The binder, an antibody Fv, covers a surface of loops and a short helical stretch on a bacterial NlpC/P60 domain-containing protein. All structures and binding effects described here are computed, not measured.

Target sequence: MIIMGWNARAAGNWARSHAEPGPTNNCATYVRKAIQAGGVIVMNTRNAKDYGPMLEAAGFRRISSTQPARAGDVVVIQPYAGGHAAGHMAIYDGQDWYSDFKQRDFWGGPGYRSSRPAYQMYRKN

Starting binder: VH: QVQLVQSGAEVKKPGASVKVSCKASGYTFTNYEIHWVRQAPGQGLEWVGWINFKNGRTWYAQKFRGRVTMTRDTSISTAYMELSRLRSDDTAVYYCARSDGRTSPDGFAYWGRGTLVTVSS VL: QAVLTQPPSVSGAPGQRVTISCTGSSSNIGAWAGVHWYQQLPGTAPKLLIYGNNKRPSGVPDRFSGSKSGTSASLAITGLQAEDEADYYCQSADDFSQIDVFGGGTQLTVL

The predicted pose of the binder on its target:
């Protein structure tokens, strides 16, 4: 049996090819499946905001937001007051950020864009 | 002060293309987006899309995808909007706009004077 | 057309109060998107009057105010003056289509 390592481009390609036309409230599920398409298993949890430990257990490390994004990078964004309590997450394909849909920008939606809540970037080498 | 200076009026025939420029000056530390908004004669405002001036990323309203291209030249602080396969209902004033990234990240605090594009046969 | 619905026109005498409504949906105004208002004088570019539902940029008089409730927003103008005669537009972001959306505009006439 061949055990494949992390393929960040395959993860990004999965996210791009499976993106929905718009939000479906499934960001964590889609990002987790994209990571699995890259050959890495991330344990499931209910809310996007809580995925940091799951990503770290899968060999992702925290990176500074000042680092340029690379294909396979994942962001976990905390909720903002009045928004969905689960928070948000997305994966970078090398050009665009993807959750369950192709995002207009890093923030994904107007509430996150306006509020700019805390977030953490993750990368696996 | 932030200023947006647009290119002059254009007259085009159906099927042609037009490229409108928007030269930006002044500082914003947190906002790199240039938005394009059009207004047909006697009509309301319609958002076309935006470009991130720092990295060149674009996003277009569905109605314009396939016909609009937004670019920028960072060396002269200028954003461009090109609209192809023009139709008579593309006649409008085309504005570039940007937010004040610190106090209103999504309200358009700065507008160009607009560029009238007339499409007639 | 317009995604956000505004009355086509309103009028008022000098010194009076007028309000302009802006009705959207759960995917825009109701989805925590900030509502912005613009004044457009004839032959000029729009000018930001209100951002983030109820905040005024520097230089906008406090007789302009905004509010939001549910899927609707309102612009109020008190102490109406002749120079307030203009078109007024509301704007919000739409979460689903990921675009900025405008109201159809309201022509304010000062009598």

Numbering runs sequentially along each chain rather than by an antibody scheme. Binder residues are marked heavy or light, and all others belong to the target.

In the starting complex, Arg104 lies against heavy Trp47, heavy Trp50, heavy Trp59 and light Gln98, and forms a salt bridge with light Asp100. Heavy Arg57 pairs with Asp96, while CDR-L1 and CDR-L3 cover Pro110 on the helix. Each mutant is built from, and compared with, the best design so far, termed the parent sequence.

## Mutant 1

The variant with asparagine in place of heavy Arg57 and isoleucine in place of light Ala33 is expected to bind far more weakly than the parent sequence. Asparagine cannot keep the CDR-H2 salt bridge to Asp96, and isoleucine may crowd Pro110. The complex is not modelled reliably, so both explanations are tentative.

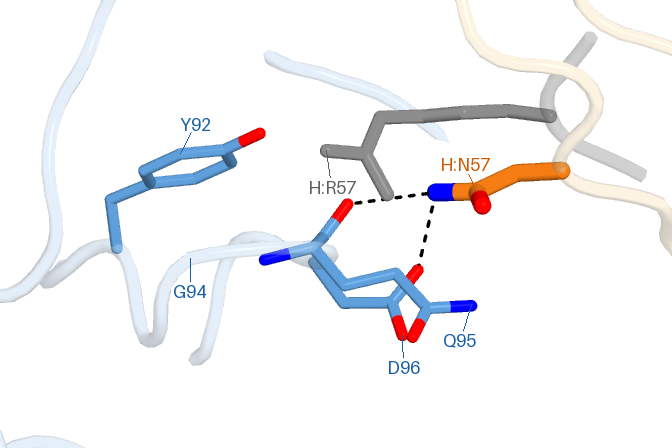
Asparagine (new side chain, orange) in place of heavy Arg57 (old side chain, gray), with target residues including Gln95 and Asp96 in blue. The close-ups each come from a single predicted structure, whose polar contacts are dashed; the description keeps to bonds found in a majority of the models.

## Mutant 2

Serine in place of light Trp32 and proline in place of light Ile99: predicted binding is sharply down. The tryptophan rests against Tyr80 and Gly82, whereas the isoleucine only grazes Arg104. Lost packing or a proline-distorted CDR-L3 could be responsible, but no dependable structure distinguishes them.

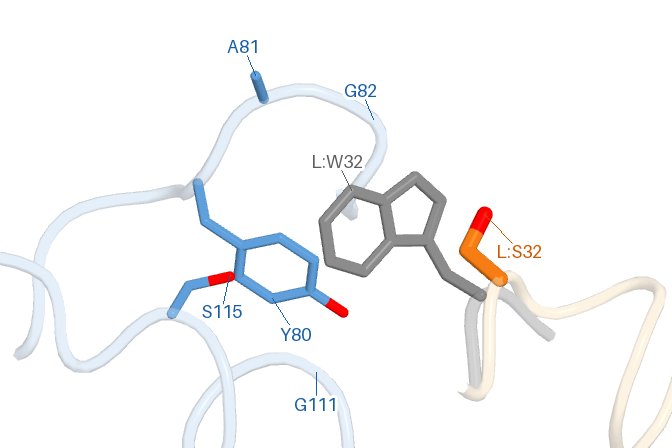
Serine in place of light Trp32, overlaid on the parent pose near Tyr80 and Gly82.

## Mutant 3

Per the model, methionine in place of light Asp95 with glutamate in place of light Ile99 probably boosts affinity greatly. Methionine keeps the Pro110 contact and also reaches Pro23, plausibly because a flexible nonpolar chain suits proline rings. Glutamate stays at the fringe of Arg104. Light Phe96 also meets Pro23, and the backbones of light Ala31 and light Gly34 gain hydrogen bonds to Tyr80 and Ser114, respectively. Both mutations are carried forward, their separate contributions unresolved.

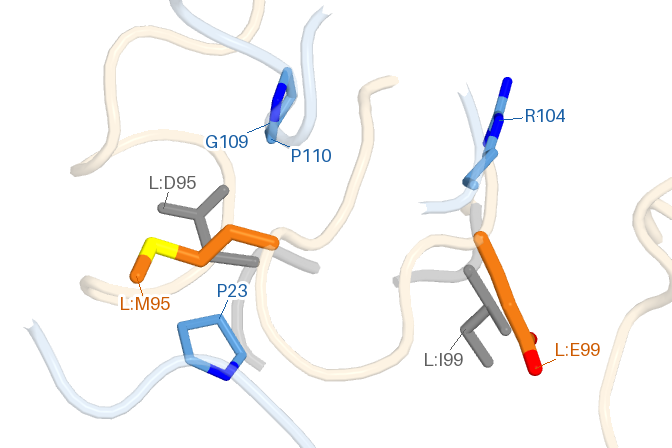
Methionine in place of light Asp95 and glutamate in place of light Ile99, with Pro23, Arg104 and Pro110.

## Mutant 4

The variant with tryptophan in place of both light Met95 and light Asp100 is predicted to bind far more weakly than the parent sequence. Its placement is uncertain, but the charge that pairs with Arg104 is gone, and a bulky ring may not fit beside Pro23 and Pro110.

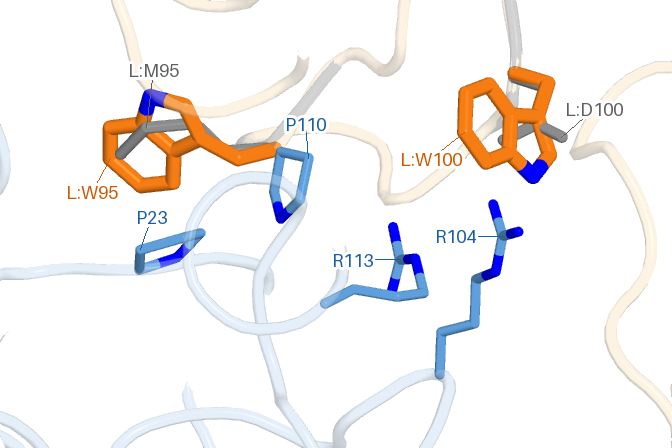
Tryptophan in place of light Met95 and light Asp100, overlaid on the parent pose with Pro23, Arg104 and Pro110.

## Mutant 5

Arginine in place of heavy Asp106: computed binding falls steeply. In the parent sequence, this CDR-H3 aspartate hydrogen-bonds to Ser114. The mutant cannot be positioned reliably, although a long, positive side chain would plausibly be repelled by nearby Arg116.

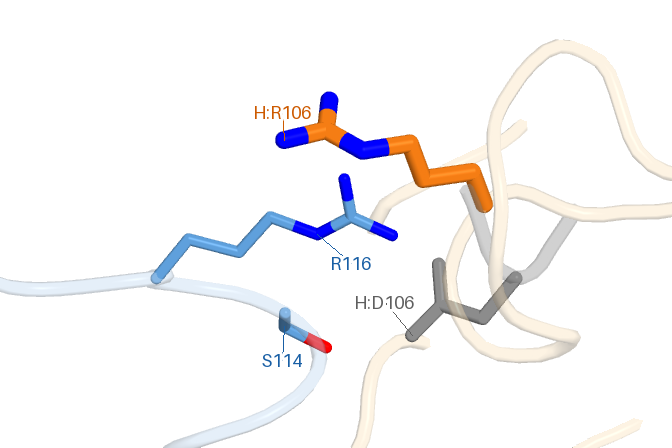
Arginine in place of heavy Asp106, with Ser114 and Arg116.

## Mutant 6

Per the model, glutamine in place of heavy Trp59 with leucine in place of light Met95 probably lowers affinity severely. Glutamine lacks the broad ring that spans Lys102, Gln103 and Arg104, and branched leucine may fit Pro23 and Pro110 differently. No trustworthy arrangement emerges to test either idea.

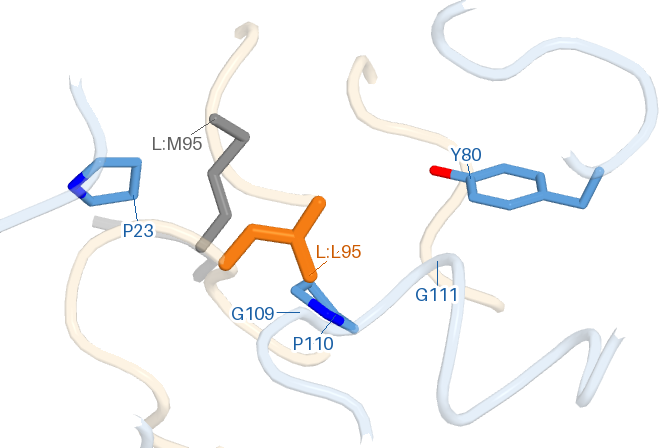
Leucine in place of light Met95, overlaid on the parent pose near Pro23 and Pro110.

## Mutant 7

The variant with tyrosine in place of heavy Trp59 is expected to bind far more weakly. Tyrosine retains Arg104 but loses Lys102 and Gln103. Heavy Pro105 also leaves Arg116, and the CDR-L1 backbone bonds to Tyr80 and Ser114 disappear. The larger tryptophan ring thus appears to help seat the whole binder.

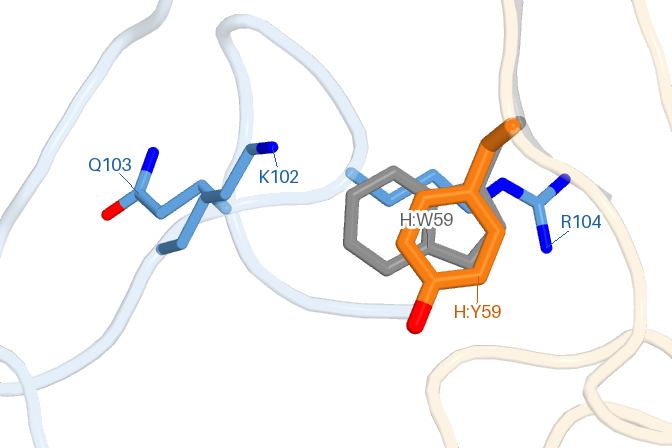
Tyrosine in place of heavy Trp59, with Lys102, Gln103 and Arg104.

## Mutant 8

Glutamate in place of both heavy Lys54 and light Met95: predicted binding is essentially flat, and the parent sequence is retained. Heavy position 54 makes no lasting contact in either form. Light Glu95 keeps Pro110 but loses Pro23, suggesting that methionine's extra contact is dispensable. Ser114 now bonds to the backbone of light Trp32 instead of to heavy Asp106 and light Gly34.

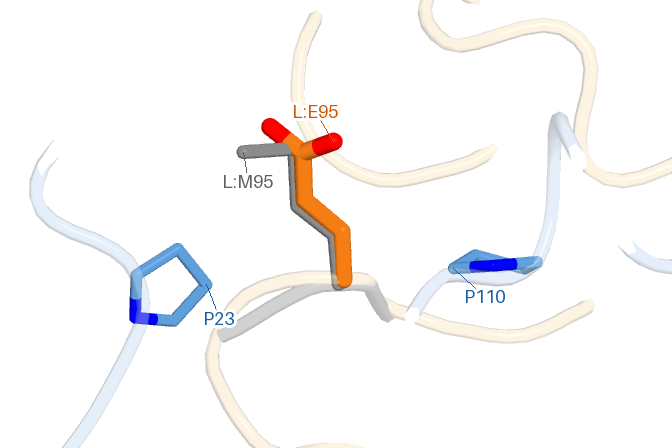
Glutamate in place of light Met95, with Pro23 and Pro110.

## Mutant 9

Per the model, serine in place of light Ala33 with aspartate in place of light Gln98 probably lowers affinity. Serine largely withdraws from Pro110. Aspartate gains salt bridges to Arg104 and Arg113, but sits near the like-charged Asp105 and gives up glutamine's Phe101 contact and side-chain hydrogen bonds to the Lys102 and Arg104 backbone. Other contacts shift too, with heavy Trp47 leaving Arg104. These costs apparently outweigh the new charge pairs.

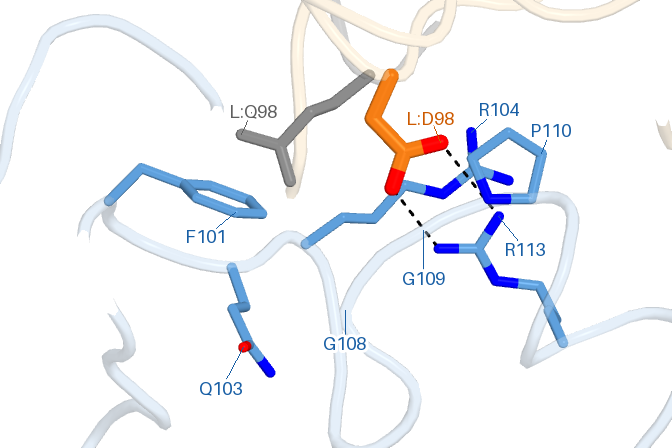
Aspartate in place of light Gln98, with Phe101, Arg104 and Arg113.

## Mutant 10

The variant with glutamate in place of light Ala93 and aspartate in place of light Glu99 is predicted to bind more weakly. Light Glu93 stays against Pro110 and adds a salt bridge to Arg113, while light Asp99 remains peripheral. Hydrogen bonds to Tyr80 and Ser114 are lost elsewhere, and heavy Pro105 moves from Arg116 to Arg113, so accommodating glutamate may displace neighbouring loops.

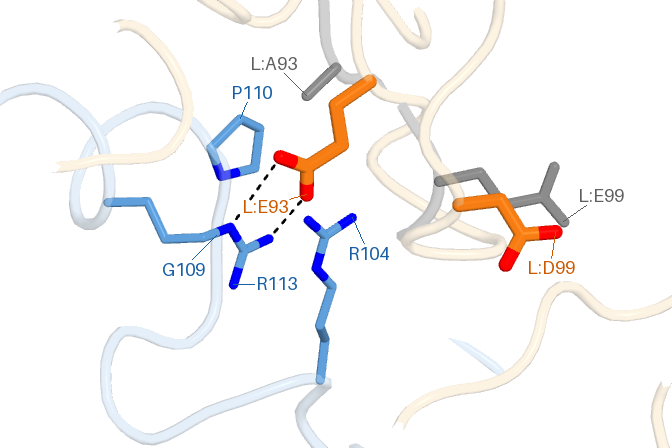
Glutamate in place of light Ala93 and aspartate in place of light Glu99, with Arg104, Pro110 and Arg113.

## Mutant 11

Aspartate in place of heavy Glu33 and serine in place of light Asp100: modelled binding is far below that of the parent sequence. The first mutation shortens an acid near Asp105, and the second removes the salt-bridge partner of Arg104. The latter seems the likelier cause, although it is not isolated and the binding geometry is unresolved.

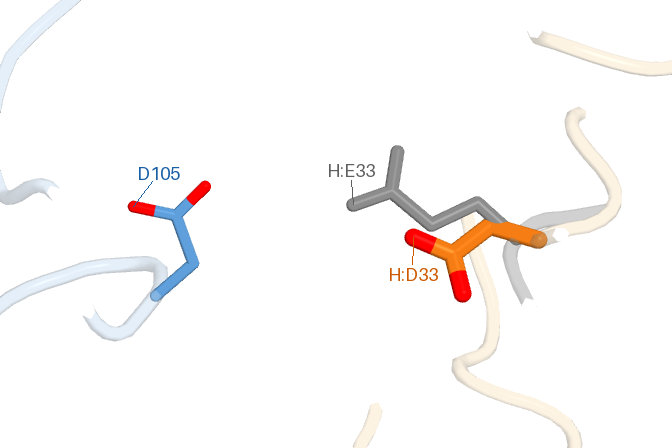
Aspartate in place of heavy Glu33, overlaid on the parent pose beside Asp105.

## Mutant 12

Per the model, tyrosine in place of light Asp94 probably lowers affinity greatly. The aspartate only brushes Pro110 and the mutant has no well-defined placement, so contacts do not explain the result. A role in shaping CDR-L3 is possible.

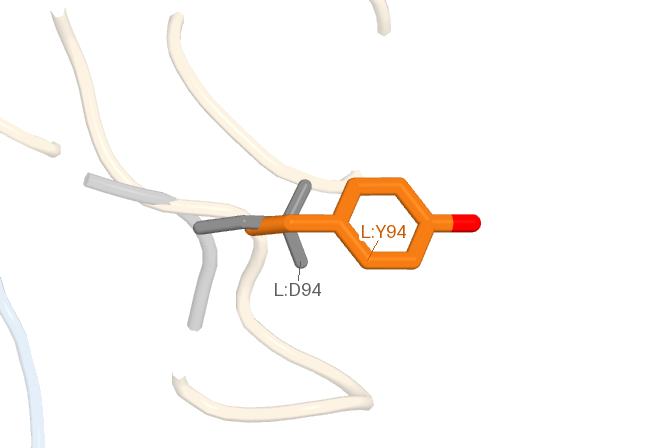
Tyrosine in place of light Asp94, with no target residue close enough to draw.

## Mutant 13

The variant with glycine in place of heavy Asp106 and tyrosine in place of light Phe96 is expected to bind far more weakly. Glycine removes a side chain bonded to Ser114 and may loosen CDR-H3, while tyrosine adds a polar hydroxyl to the ring beside Pro23. The structure is too uncertain to apportion the effect.

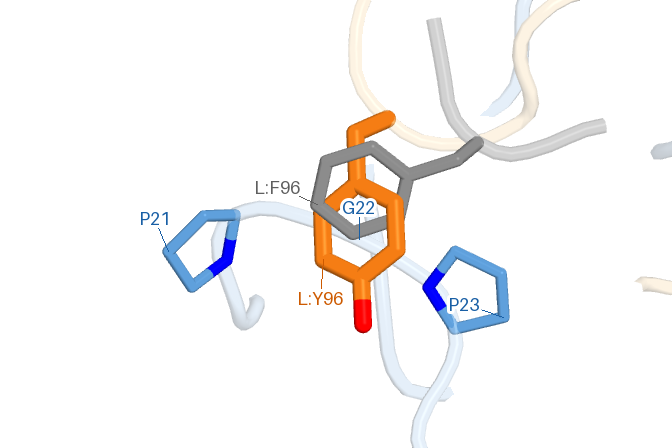
Tyrosine in place of light Phe96, with Pro21, Gly22 and Pro23.

## Mutant 14

Leucine in place of both heavy Trp50 and light Gln98: predicted binding drops sharply, and no credible complex is obtained. Leucine offers neither the tryptophan's flat face against Arg104 and Asp105 nor the glutamine's amide for bonding to the target backbone. Either loss could undermine the hold on this loop.

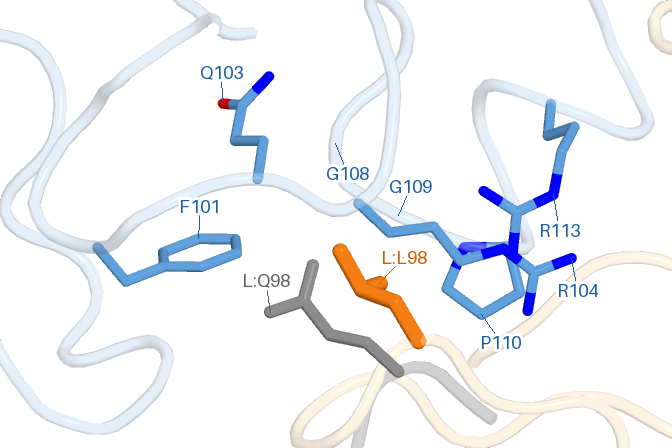
Leucine in place of light Gln98, overlaid on the parent pose with Phe101, Gln103 and Arg104.

## Mutant 15

Per the model, leucine in place of heavy Ser104 with alanine in place of light Gly34 probably boosts affinity. The serine has no persistent contact, whereas leucine lies against Arg116, presumably along its nonpolar stem. Ser114 loses its bonds to light position 34 and heavy Asp106 but engages the light Trp32 backbone. Heavy Arg57 trades packing against Gln95 for hydrogen bonds to the Gln103 and Arg104 backbone. Neither mutation can be credited alone, and both enter the parent sequence.

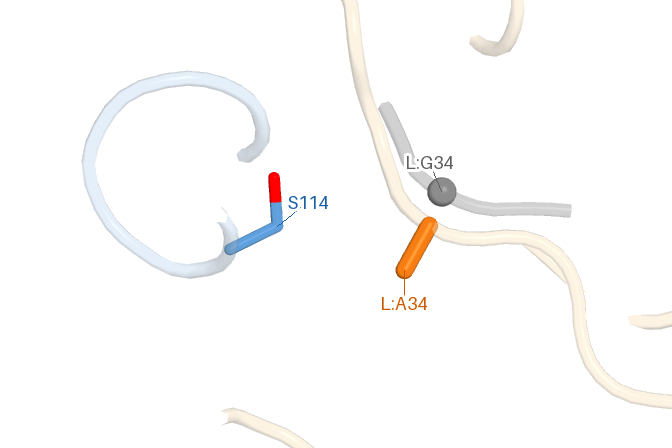
Alanine in place of light Gly34, with Ser114.

## Mutant 16

The variant with glycine in place of light Trp32 is predicted to bind more strongly, and the mutation is kept. Tryptophan's Tyr80 packing and backbone bond to Ser114 give way to glancing contacts, while the light Ala34 backbone now bonds to Ser114. Glycine may let CDR-L1 settle against the helix. Because the ring is dispensable here, the proline becomes the likelier liability in mutant 2, although serine and glycine need not behave alike.

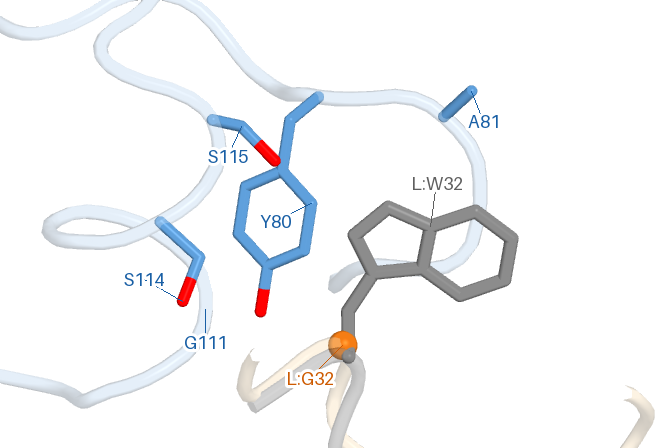
Glycine in place of light Trp32, with Tyr80, Gly111 and Ser114.

## What the predictions favor

Mutant 16 is the best design overall, with predicted binding far stronger than at the start. It carries heavy Leu104, light Gly32, light Ala34, light Met95 and light Glu99.

Final binder: VH: QVQLVQSGAEVKKPGASVKVSCKASGYTFTNYEIHWVRQAPGQGLEWVGWINFKNGRTWYAQKFRGRVTMTRDTSISTAYMELSRLRSDDTAVYYCARSDGRTLPDGFAYWGRGTLVTVSS VL: QAVLTQPPSVSGAPGQRVTISCTGSSSNIGAGAAVHWYQQLPGTAPKLLIYGNNKRPSGVPDRFSGSKSGTSASLAITGLQAEDEADYYCQSADMFSQEDVFGGGTQLTVL

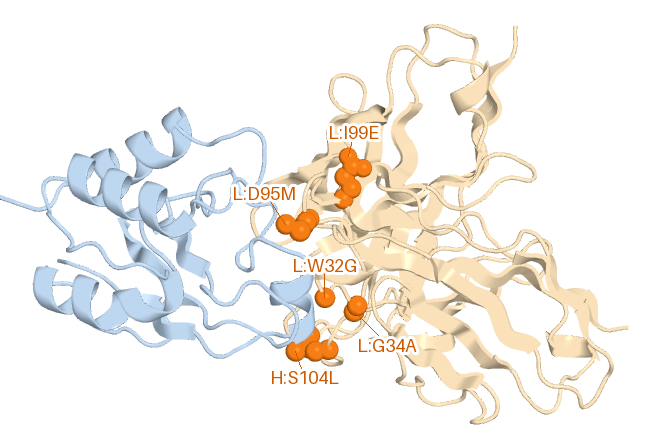
The final complex, with the target in pale blue, the binder in pale orange and side chains that differ from the start as orange spheres.

The predictions favor enclosing Arg104 with tryptophans at heavy positions 47, 50 and 59, a backbone-binding glutamine at light 98 and an aspartate at light 100. Of these, only heavy Trp59 is tested alone, and even tyrosine substitutes poorly. Beside this core, the best designs keep heavy Arg57 paired with Asp96.

Around the helix, the preferred combination is small residues at light 32, 33, 34 and 93, with leucine at heavy 104 against Arg116. Light 95 covers Pro110 with a long, flexible side chain, either methionine or glutamate, while light Phe96 meets Pro23.

The predictions argue against arginine at heavy 106 and tyrosine at light 94. Paired mutations also caution against proline at light 99, removing the charge at light 100, and acids at light 93 or 98, where new salt bridges come with lost hydrogen bonds and weaker computed binding.